# Reading a nanobody interface, one mutant at a time

The starting design is a nanobody modelled against a DUF3887 domain-containing protein from Alphaproteobacteria. Every structure and binding effect here comes from a prediction model's assessment of the interface, and none is measured.

Target: MENNFGKLGANQIEALQKAQPIVDAILKAQDDGDYDTFCSYFEGALKQNITKDDFHKNQQNIENSMGKVIKTHFVTSLKRAGLVGLVYKCKFSKSDDDFMVTITFNDNSDPLMATGIWIS

Starting design: EVQLVESGGGLVQPGGSLRLSCAASGFGFDSLLPIGWVRRAPGKGEELVARIFPSRGFTSYADSVKGRFTISADISKNTAYLQMNSLRVEDTAVYYCARMLMGYSLEGLPVDYWGQGTLVTVSS

Folding the sequences together gives this model.
């Protein structure tokens, strides 16, 4: 009845429980420069637009400027038509700044597939 | 307030060259975020033409412009440039400077802030 997050679940707790292992895997793949594992979690249309060259340049820029992810703290969820966003406050190993990482998911896919990720 | 102001567009013959500039204010190019040039041609969607990470000097280009276009940045002037050589009729578009987010999205290019655009017309 109250599947407010589509296939991610009825509420934020359920959505987080379903998505968190995927979020963790995406962030680790980004840190490790593991292009194939990173892309395996994204919708095919997005994966087609993520070139290996751009992925590695992004990874090198992040690692050199900020380091690797050392803490993630869930902040909130966002609901949009067809999508669920999860927002995290993250710490990186070479910076004292707080960064926001947003990951979006198709709310109607099985298996659960990401539709975007960005750092702000 | 973040602002991106493009200049350098105009009319040029096929085979010619133009240099676009993007003057930024409200943030420094020594930040983490990349700067991109995005074009929108008539009847087509947005295409990320070139992107630069100014602090690292890393660049990337769309296949359609590789070898012809060069993106650069001058951190001291807080300005990005797009040198466009060997222009073709299909390069005709409005070119936008954009501050981009570090990431990927199906909802379009992950852009934090858009400039207002400058028109490039390539025509005989």
């Amino acid at each position: 009845m109250e599947n407010n997050f589509g296939k991610l679940g009825a509420n934020q707790i359920e959505a987080l429980q379903k998505a968190q292992p995927i979020v963790d895997a995406i962030l680790k793949a980004q840190d490790d420069g593991d292009y194939d594992t990173f892309c395996s979690y994204f919708e095919g249309a997005l994966k087609q637009n993520i070139t290996k060259d751009d992925f590695h340049k992004n990874q090198q820029n992040i690692e050199n400027s900020m380091g690797k992810v050392i803490k993630t703290h869930f902040v909130t969820s966002l609901k949009r038509a067809g999508l669920v966003g999860l927002v995290y406050k993250c710490k990186f190993s070479k910076s004292d700044d707080d960064f926001m990482v947003t990951i979006t998911f198709n709310d109607n896919s099985d298996p659960l597939m990401a539709t975007g990720i960005w750092i702000s | 307030e973040v602002q991106l102001v493009e200049s350098g567009g105009g009319l040029v013959q096929p085979g010619g060259s133009l240099r676009l500039s993007c003057a930024a204010s409200g943030f420094g190019f020594d930040s983490l975020l990349p700067i991109g040039w995005v074009r929108r041609a008539p009847g087509k969607g947005e295409e990320l033409v070139a992107r630069i990470f100014p602090s690292r000097g890393f660049t990337s280009y769309a296949d359609s412009v590789k070898g012809r276009f060069t993106i650069s940045a001058d951190i001291s002037k807080n300005t990005a440039y797009l040198q466009m050589n060997s222009l073709r009729v299909e390069d005709t578009a409005v070119y936008y400077c954009a501050r981009m987010l570090m990431g990927y999205s199906l909802e379009g290019l992950p852009v934090d802030y858009w400039g207002q655009g400058t028109l490039v017309t390539v025509s005989s």

The nanobody's CDR3 loop runs along a target strand, where its Met102, Tyr104 and Leu106 form backbone hydrogen bonds with target Ile119, Ile117 and Thr115. Their side chains reach toward neighbouring helices. CDR2 lies against the helix carrying target Lys57, Asn58 and Asn61, while Leu32 of CDR1 touches target Met66.

Each mutant is compared with the baseline, the best design so far.

## Y104N/L106H

Binder Tyr104 rests against target Phe38, Leu46 and Ile50 and hydrogen-bonds to Asn58. Binder Leu106 meets target Glu43, Ala45, Leu46 and Thr115. Replacing both gives a far poorer predicted binder, with no reliable placement on the target. Polar side chains probably suit this greasy patch badly, though neither change is tested alone.

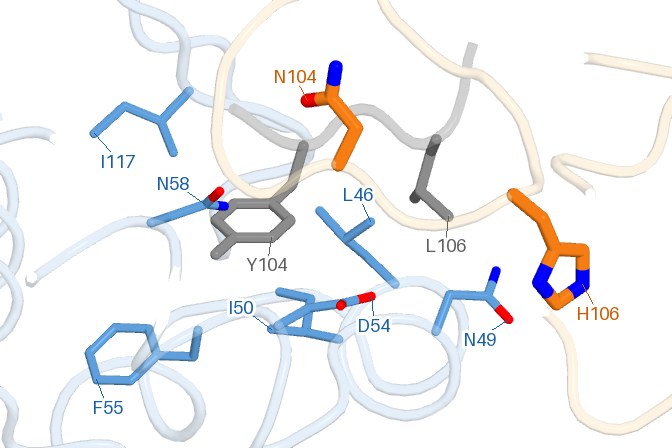
Y104N/L106H laid onto the earlier pose, with old side chains gray, new ones orange and target residues, including Leu46, Ile50 and Asn58, blue. Each close-up shows one of several predicted models, with close polar atoms joined by dashes; the description keeps to bonds found in a majority of the models.

## L32F/G103M

Binder Leu32 touches target Met66, and binder Gly103 grazes target Ile117 and Trp118. This mutant scores below the baseline, and its pose is uncertain. Added bulk at either site may be responsible.

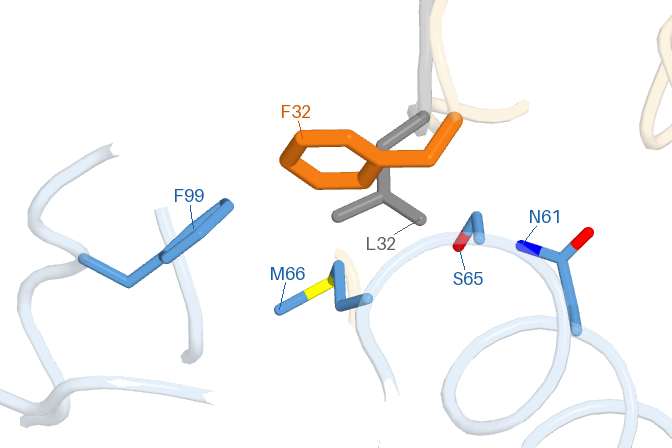
L32F beside target Asn61, Ser65, Met66 and Phe99.

## L32H/F53T

Binder Leu32, next to target Met66, now changes along with Phe53, which leans on target Asn61. The mutant scores about level with the baseline and is not kept. His32 adds contact with target Ser65 and a backbone hydrogen bond to Asn61. Meanwhile, binder Thr53 hardly reaches the target, and binder Arg51 loses its bond to target Asn58. The gains and losses may cancel.

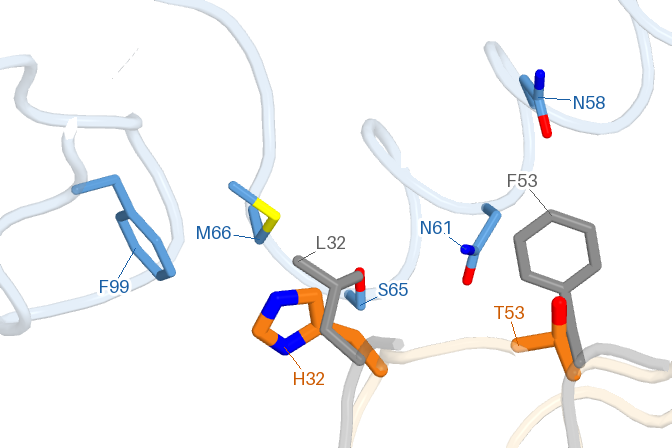
L32H/F53T with target Asn58, Asn61, Ser65 and Met66.

## F58L/G103F

Binder Phe58 lies against target Lys57 and Gln60, while Gly103 skims the target strand. The pair underperforms badly in silico, leaving no trustworthy pose. A ring replacing glycine could crowd the strand, but its effect cannot be separated from that of F58L.

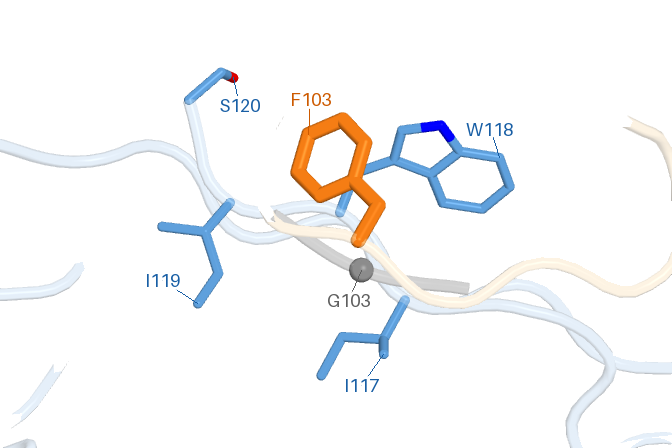
G103F beside target Ile117 through Ser120.

## F58D

Here binder Phe58, neighbour to target Lys57 and Gln60, changes alone. The result is a better predicted binder and becomes the baseline.

Asp58 keeps contact with target Lys57 and hydrogen-bonds to Asn61. Binder Arg56 now bonds to that asparagine too, and binder Pro110 settles against target Trp118. A small hydrogen-bond acceptor seems to fit this polar helix face better than a phenyl ring, and the nearby lysine may favor its negative charge.

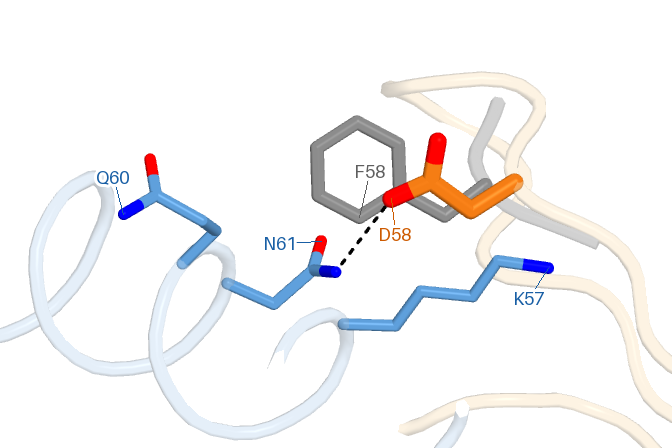
F58D with target Lys57, Gln60 and Asn61.

## D58Y/M102T

Binder Asp58 engages target Lys57 and Asn61, and the side chain of binder Met102 touches target Ile62. By the score, this mutant is inferior. Tyr58 bonds to target Asn64 instead, and the contacts gained by binder Arg56 and Pro110 disappear. Thr102 retains the backbone bond and still reaches target Ile62. Losing the bonds around target Asn61 is a plausible cause, although threonine may contribute.

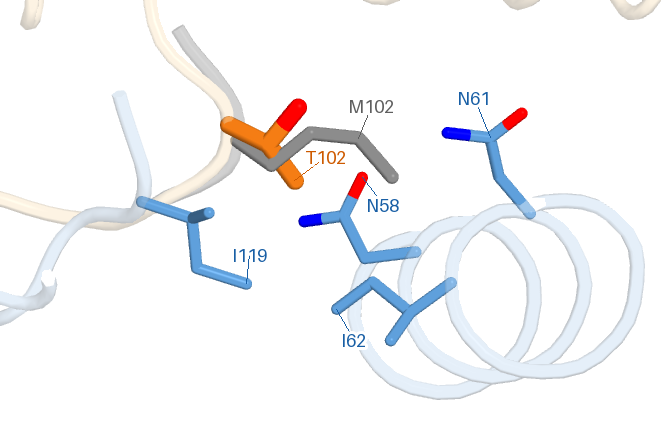
M102T near target Asn58, Asn61, Ile62 and Ile119.

## F53S/S105D

Binder Phe53 and Ser105 contact target Asn61 and Trp118, respectively. With both replaced, the design scores far below the baseline and cannot be placed with confidence. Removing an aromatic contact could be costly, as could putting a charge against tryptophan.

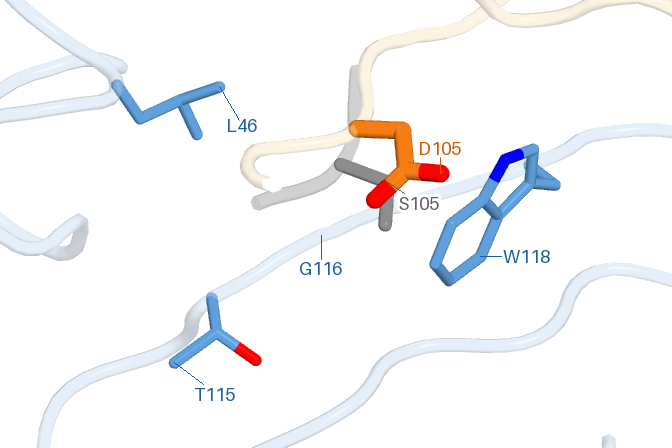
S105D among target Leu46, Thr115, Gly116 and Trp118.

## Y104W/S105G

Binder Tyr104 combines hydrophobic contacts with a hydrogen bond to target Asn58, while binder Ser105 rests on target Trp118. The mutant underperforms in silico. Trp104 extends to target Asp54 and Phe55 but lacks the Asn58 bond. Gly105 makes only glancing contact, and binder Leu101 leaves target Ser120. The larger ring apparently does not make up for these losses.

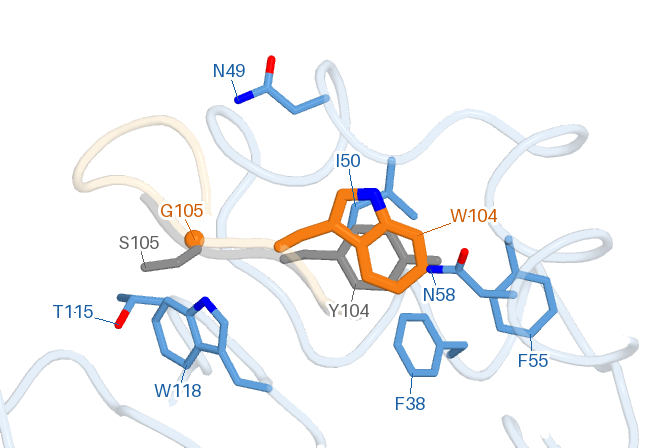
Y104W/S105G with target Phe38, Ile50, Phe55, Asn58 and Trp118.

## R56N

Binder Arg56 touches and hydrogen-bonds to target Asn61. Asparagine makes essentially no difference to the score, so the baseline stands. Asn56 preserves that bond, although binder Asp58 loses its own. Arginine's length and charge appear dispensable here.

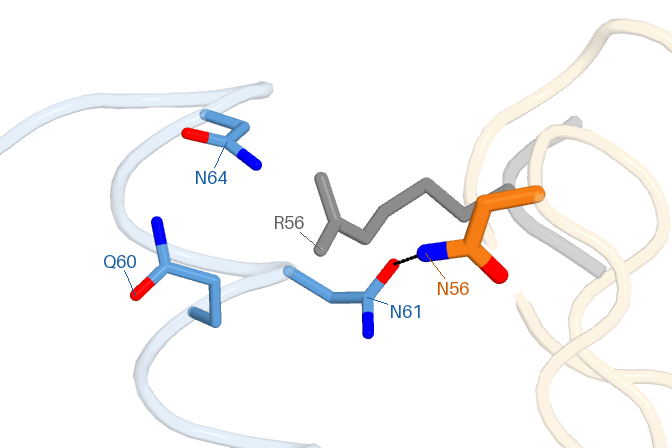
R56N near target Gln60, Asn61 and Asn64.

## L106Y

Binder Leu106 nestles among target Glu43, Ala45, Leu46 and Thr115. This single change yields a much poorer predicted binder. Of those partners, Tyr106 keeps only Thr115, backbone bond included, and binder Tyr104 also loses target Leu46. The ring probably cannot fit where leucine does, disturbing its neighbour's packing as well.

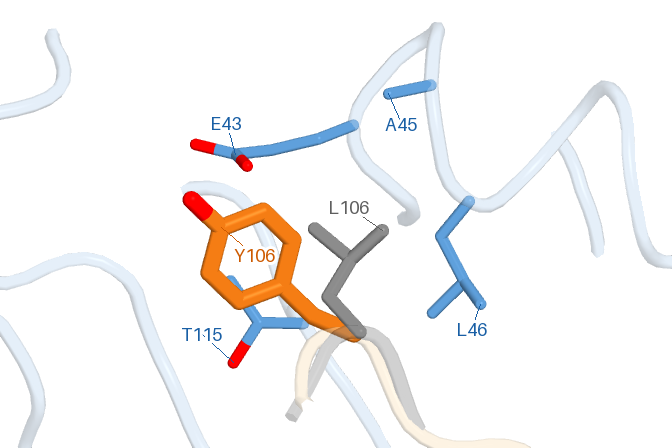
L106Y with target Glu43, Ala45, Leu46 and Thr115.

## R56S/M102L

Binder Arg56 bonds to target Asn61, and binder Met102 meets target Ile62 while pairing with the Ile119 backbone. Together the changes outperform the baseline in silico, and both are carried forward. Ser56 and Leu102 keep the same partners, so the contacts do not explain the gain. Less flexible side chains might cost less to hold still, but neither change can be credited alone.

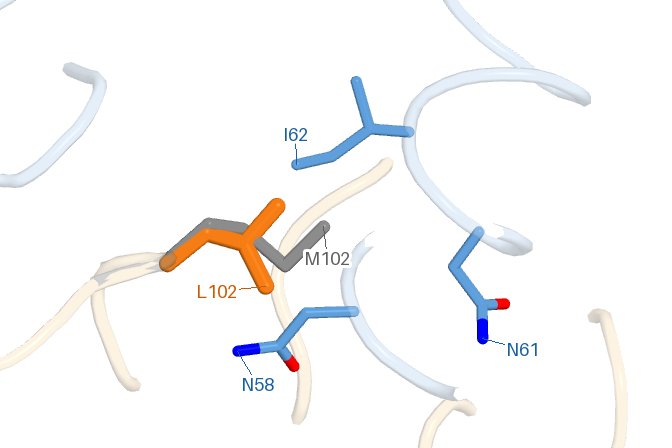
M102L beside target Asn58, Asn61 and Ile62.

## G103V

Binder Gly103 only brushes target Asn58, Ile117 and Trp118. Valine is far inferior by the score, and no dependable pose emerges. Glycine lies between two residues that bond to the target strand, so its lack of a side chain likely permits the close approach or backbone shape they need. The earlier methionine and phenylalanine mutants fit this reading.

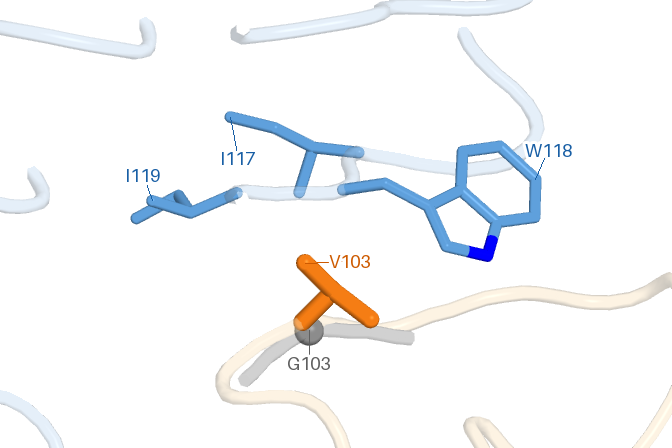
G103V against target Ile117, Trp118 and Ile119.

## L102R/L106Q

Binder Leu102 contacts target Ile62, and binder Leu106 occupies the patch around target Ala45 and Leu46. The mutant scores below the baseline. Arg102 adds hydrogen bonds to target Asn61 and Ser65, and Gln106 adds one to target Glu43. However, Gln106 leaves target Ala45 and Leu46, and binder Ser56 and Asp58 lose their bonds to target Asn61. The new polar contacts seem a poor trade for those they displace.

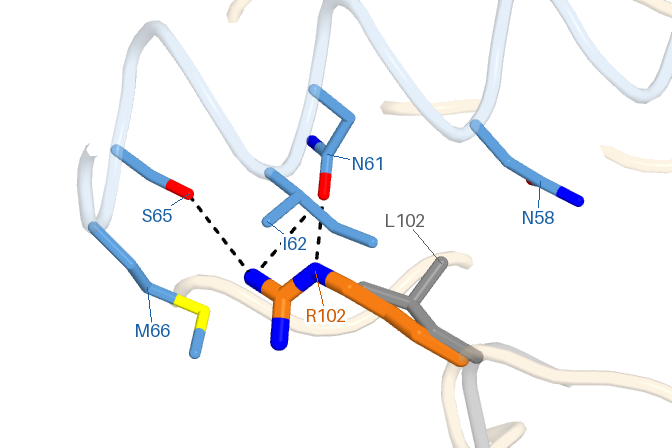
L102R among target Asn61, Ile62, Ser65 and Met66.

## R51H/L101T

In the baseline, binder Arg51 forms a salt bridge with target Asp54 and a hydrogen bond with Asn58. Binder Leu101 lies on target Trp118 and Ser120. Changing both makes a far poorer predicted binder. His51 has no lasting target contact, and Thr101 merely grazes the strand. Both replacements are probably too short, and a new contact between binder Leu32 and target Phe99 does not compensate.

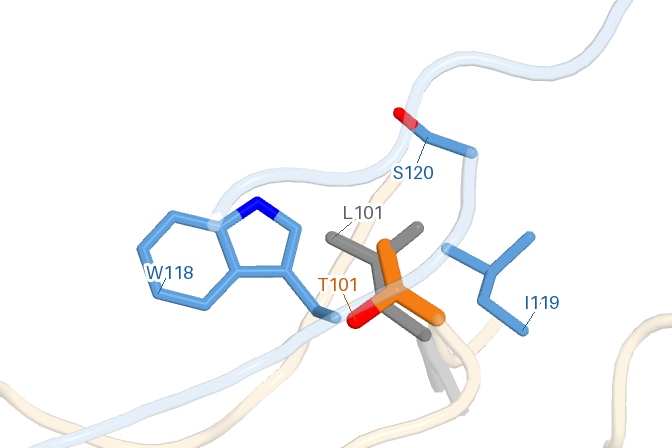
L101T beside target Trp118, Ile119 and Ser120.

## L33Y/L109D

Neither binder Leu33 in CDR1 nor Leu109 in CDR3 touches the target consistently. This mutant scores above the baseline and replaces it. The new residues also lack steady target contacts, so direct interactions offer no explanation. An effect on loop shape is possible.

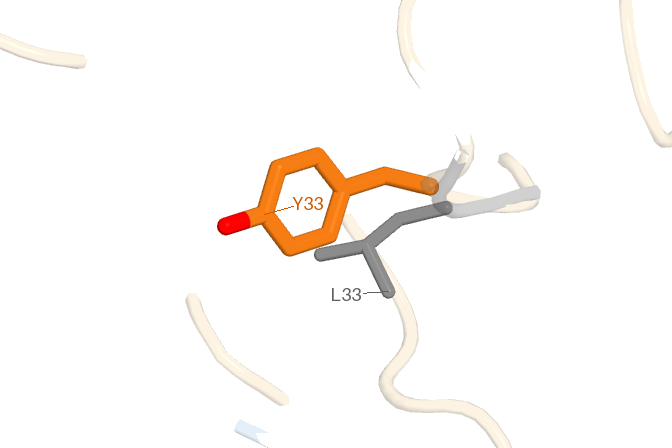
L33Y, with no target residue close enough to be drawn.

## L33Y/R56S/F58D/M102L/L109D

The best design of the series combines these changes. It scores far above the start, and its interface is predicted with confidence.

Final design: EVQLVESGGGLVQPGGSLRLSCAASGFGFDSLYPIGWVRRAPGKGEELVARIFPSSGDTSYADSVKGRFTISADISKNTAYLQMNSLRVEDTAVYYCARMLLGYSLEGDPVDYWGQGTLVTVSS

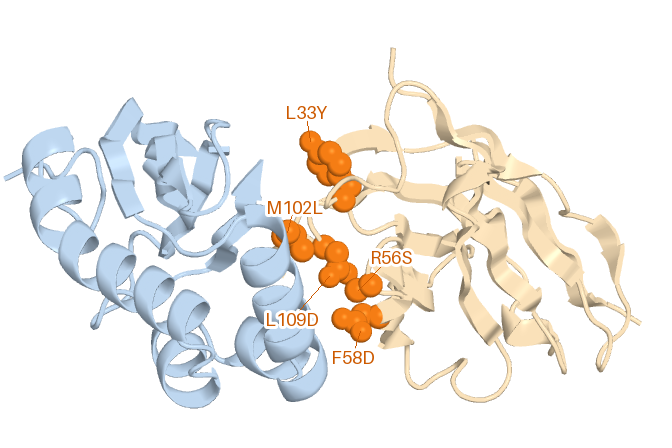
The whole final complex, with the target pale blue, the binder pale orange and side chains that differ from the start as orange spheres.

## What this target wants from a binder

The predictions favor a CDR3 that pairs with the target strand through the backbones of binder positions 102, 104 and 106, while covering nearby hydrophobic surface. The preferred side chains are leucine at 101, 102 and 106, glycine at 103, serine at 105, and tyrosine at 104, which offers both a ring and a hydrogen bond to target Asn58. Single changes support Gly103 and Leu106, while the other preferences rest on paired changes.

In CDR2, the predictions favor polar partners for the target helix: aspartate at binder position 58 and a hydrogen-bonding residue at 56, both facing target Asn61. Binder Arg51 and Phe53 are retained too, though neither is tested alone.

By the same predictions, the clearest things to avoid are added bulk at binder position 103 and a large ring at 106. Swapping CDR3's hydrophobic contacts for polar ones is also disfavored, even when it creates new hydrogen bonds.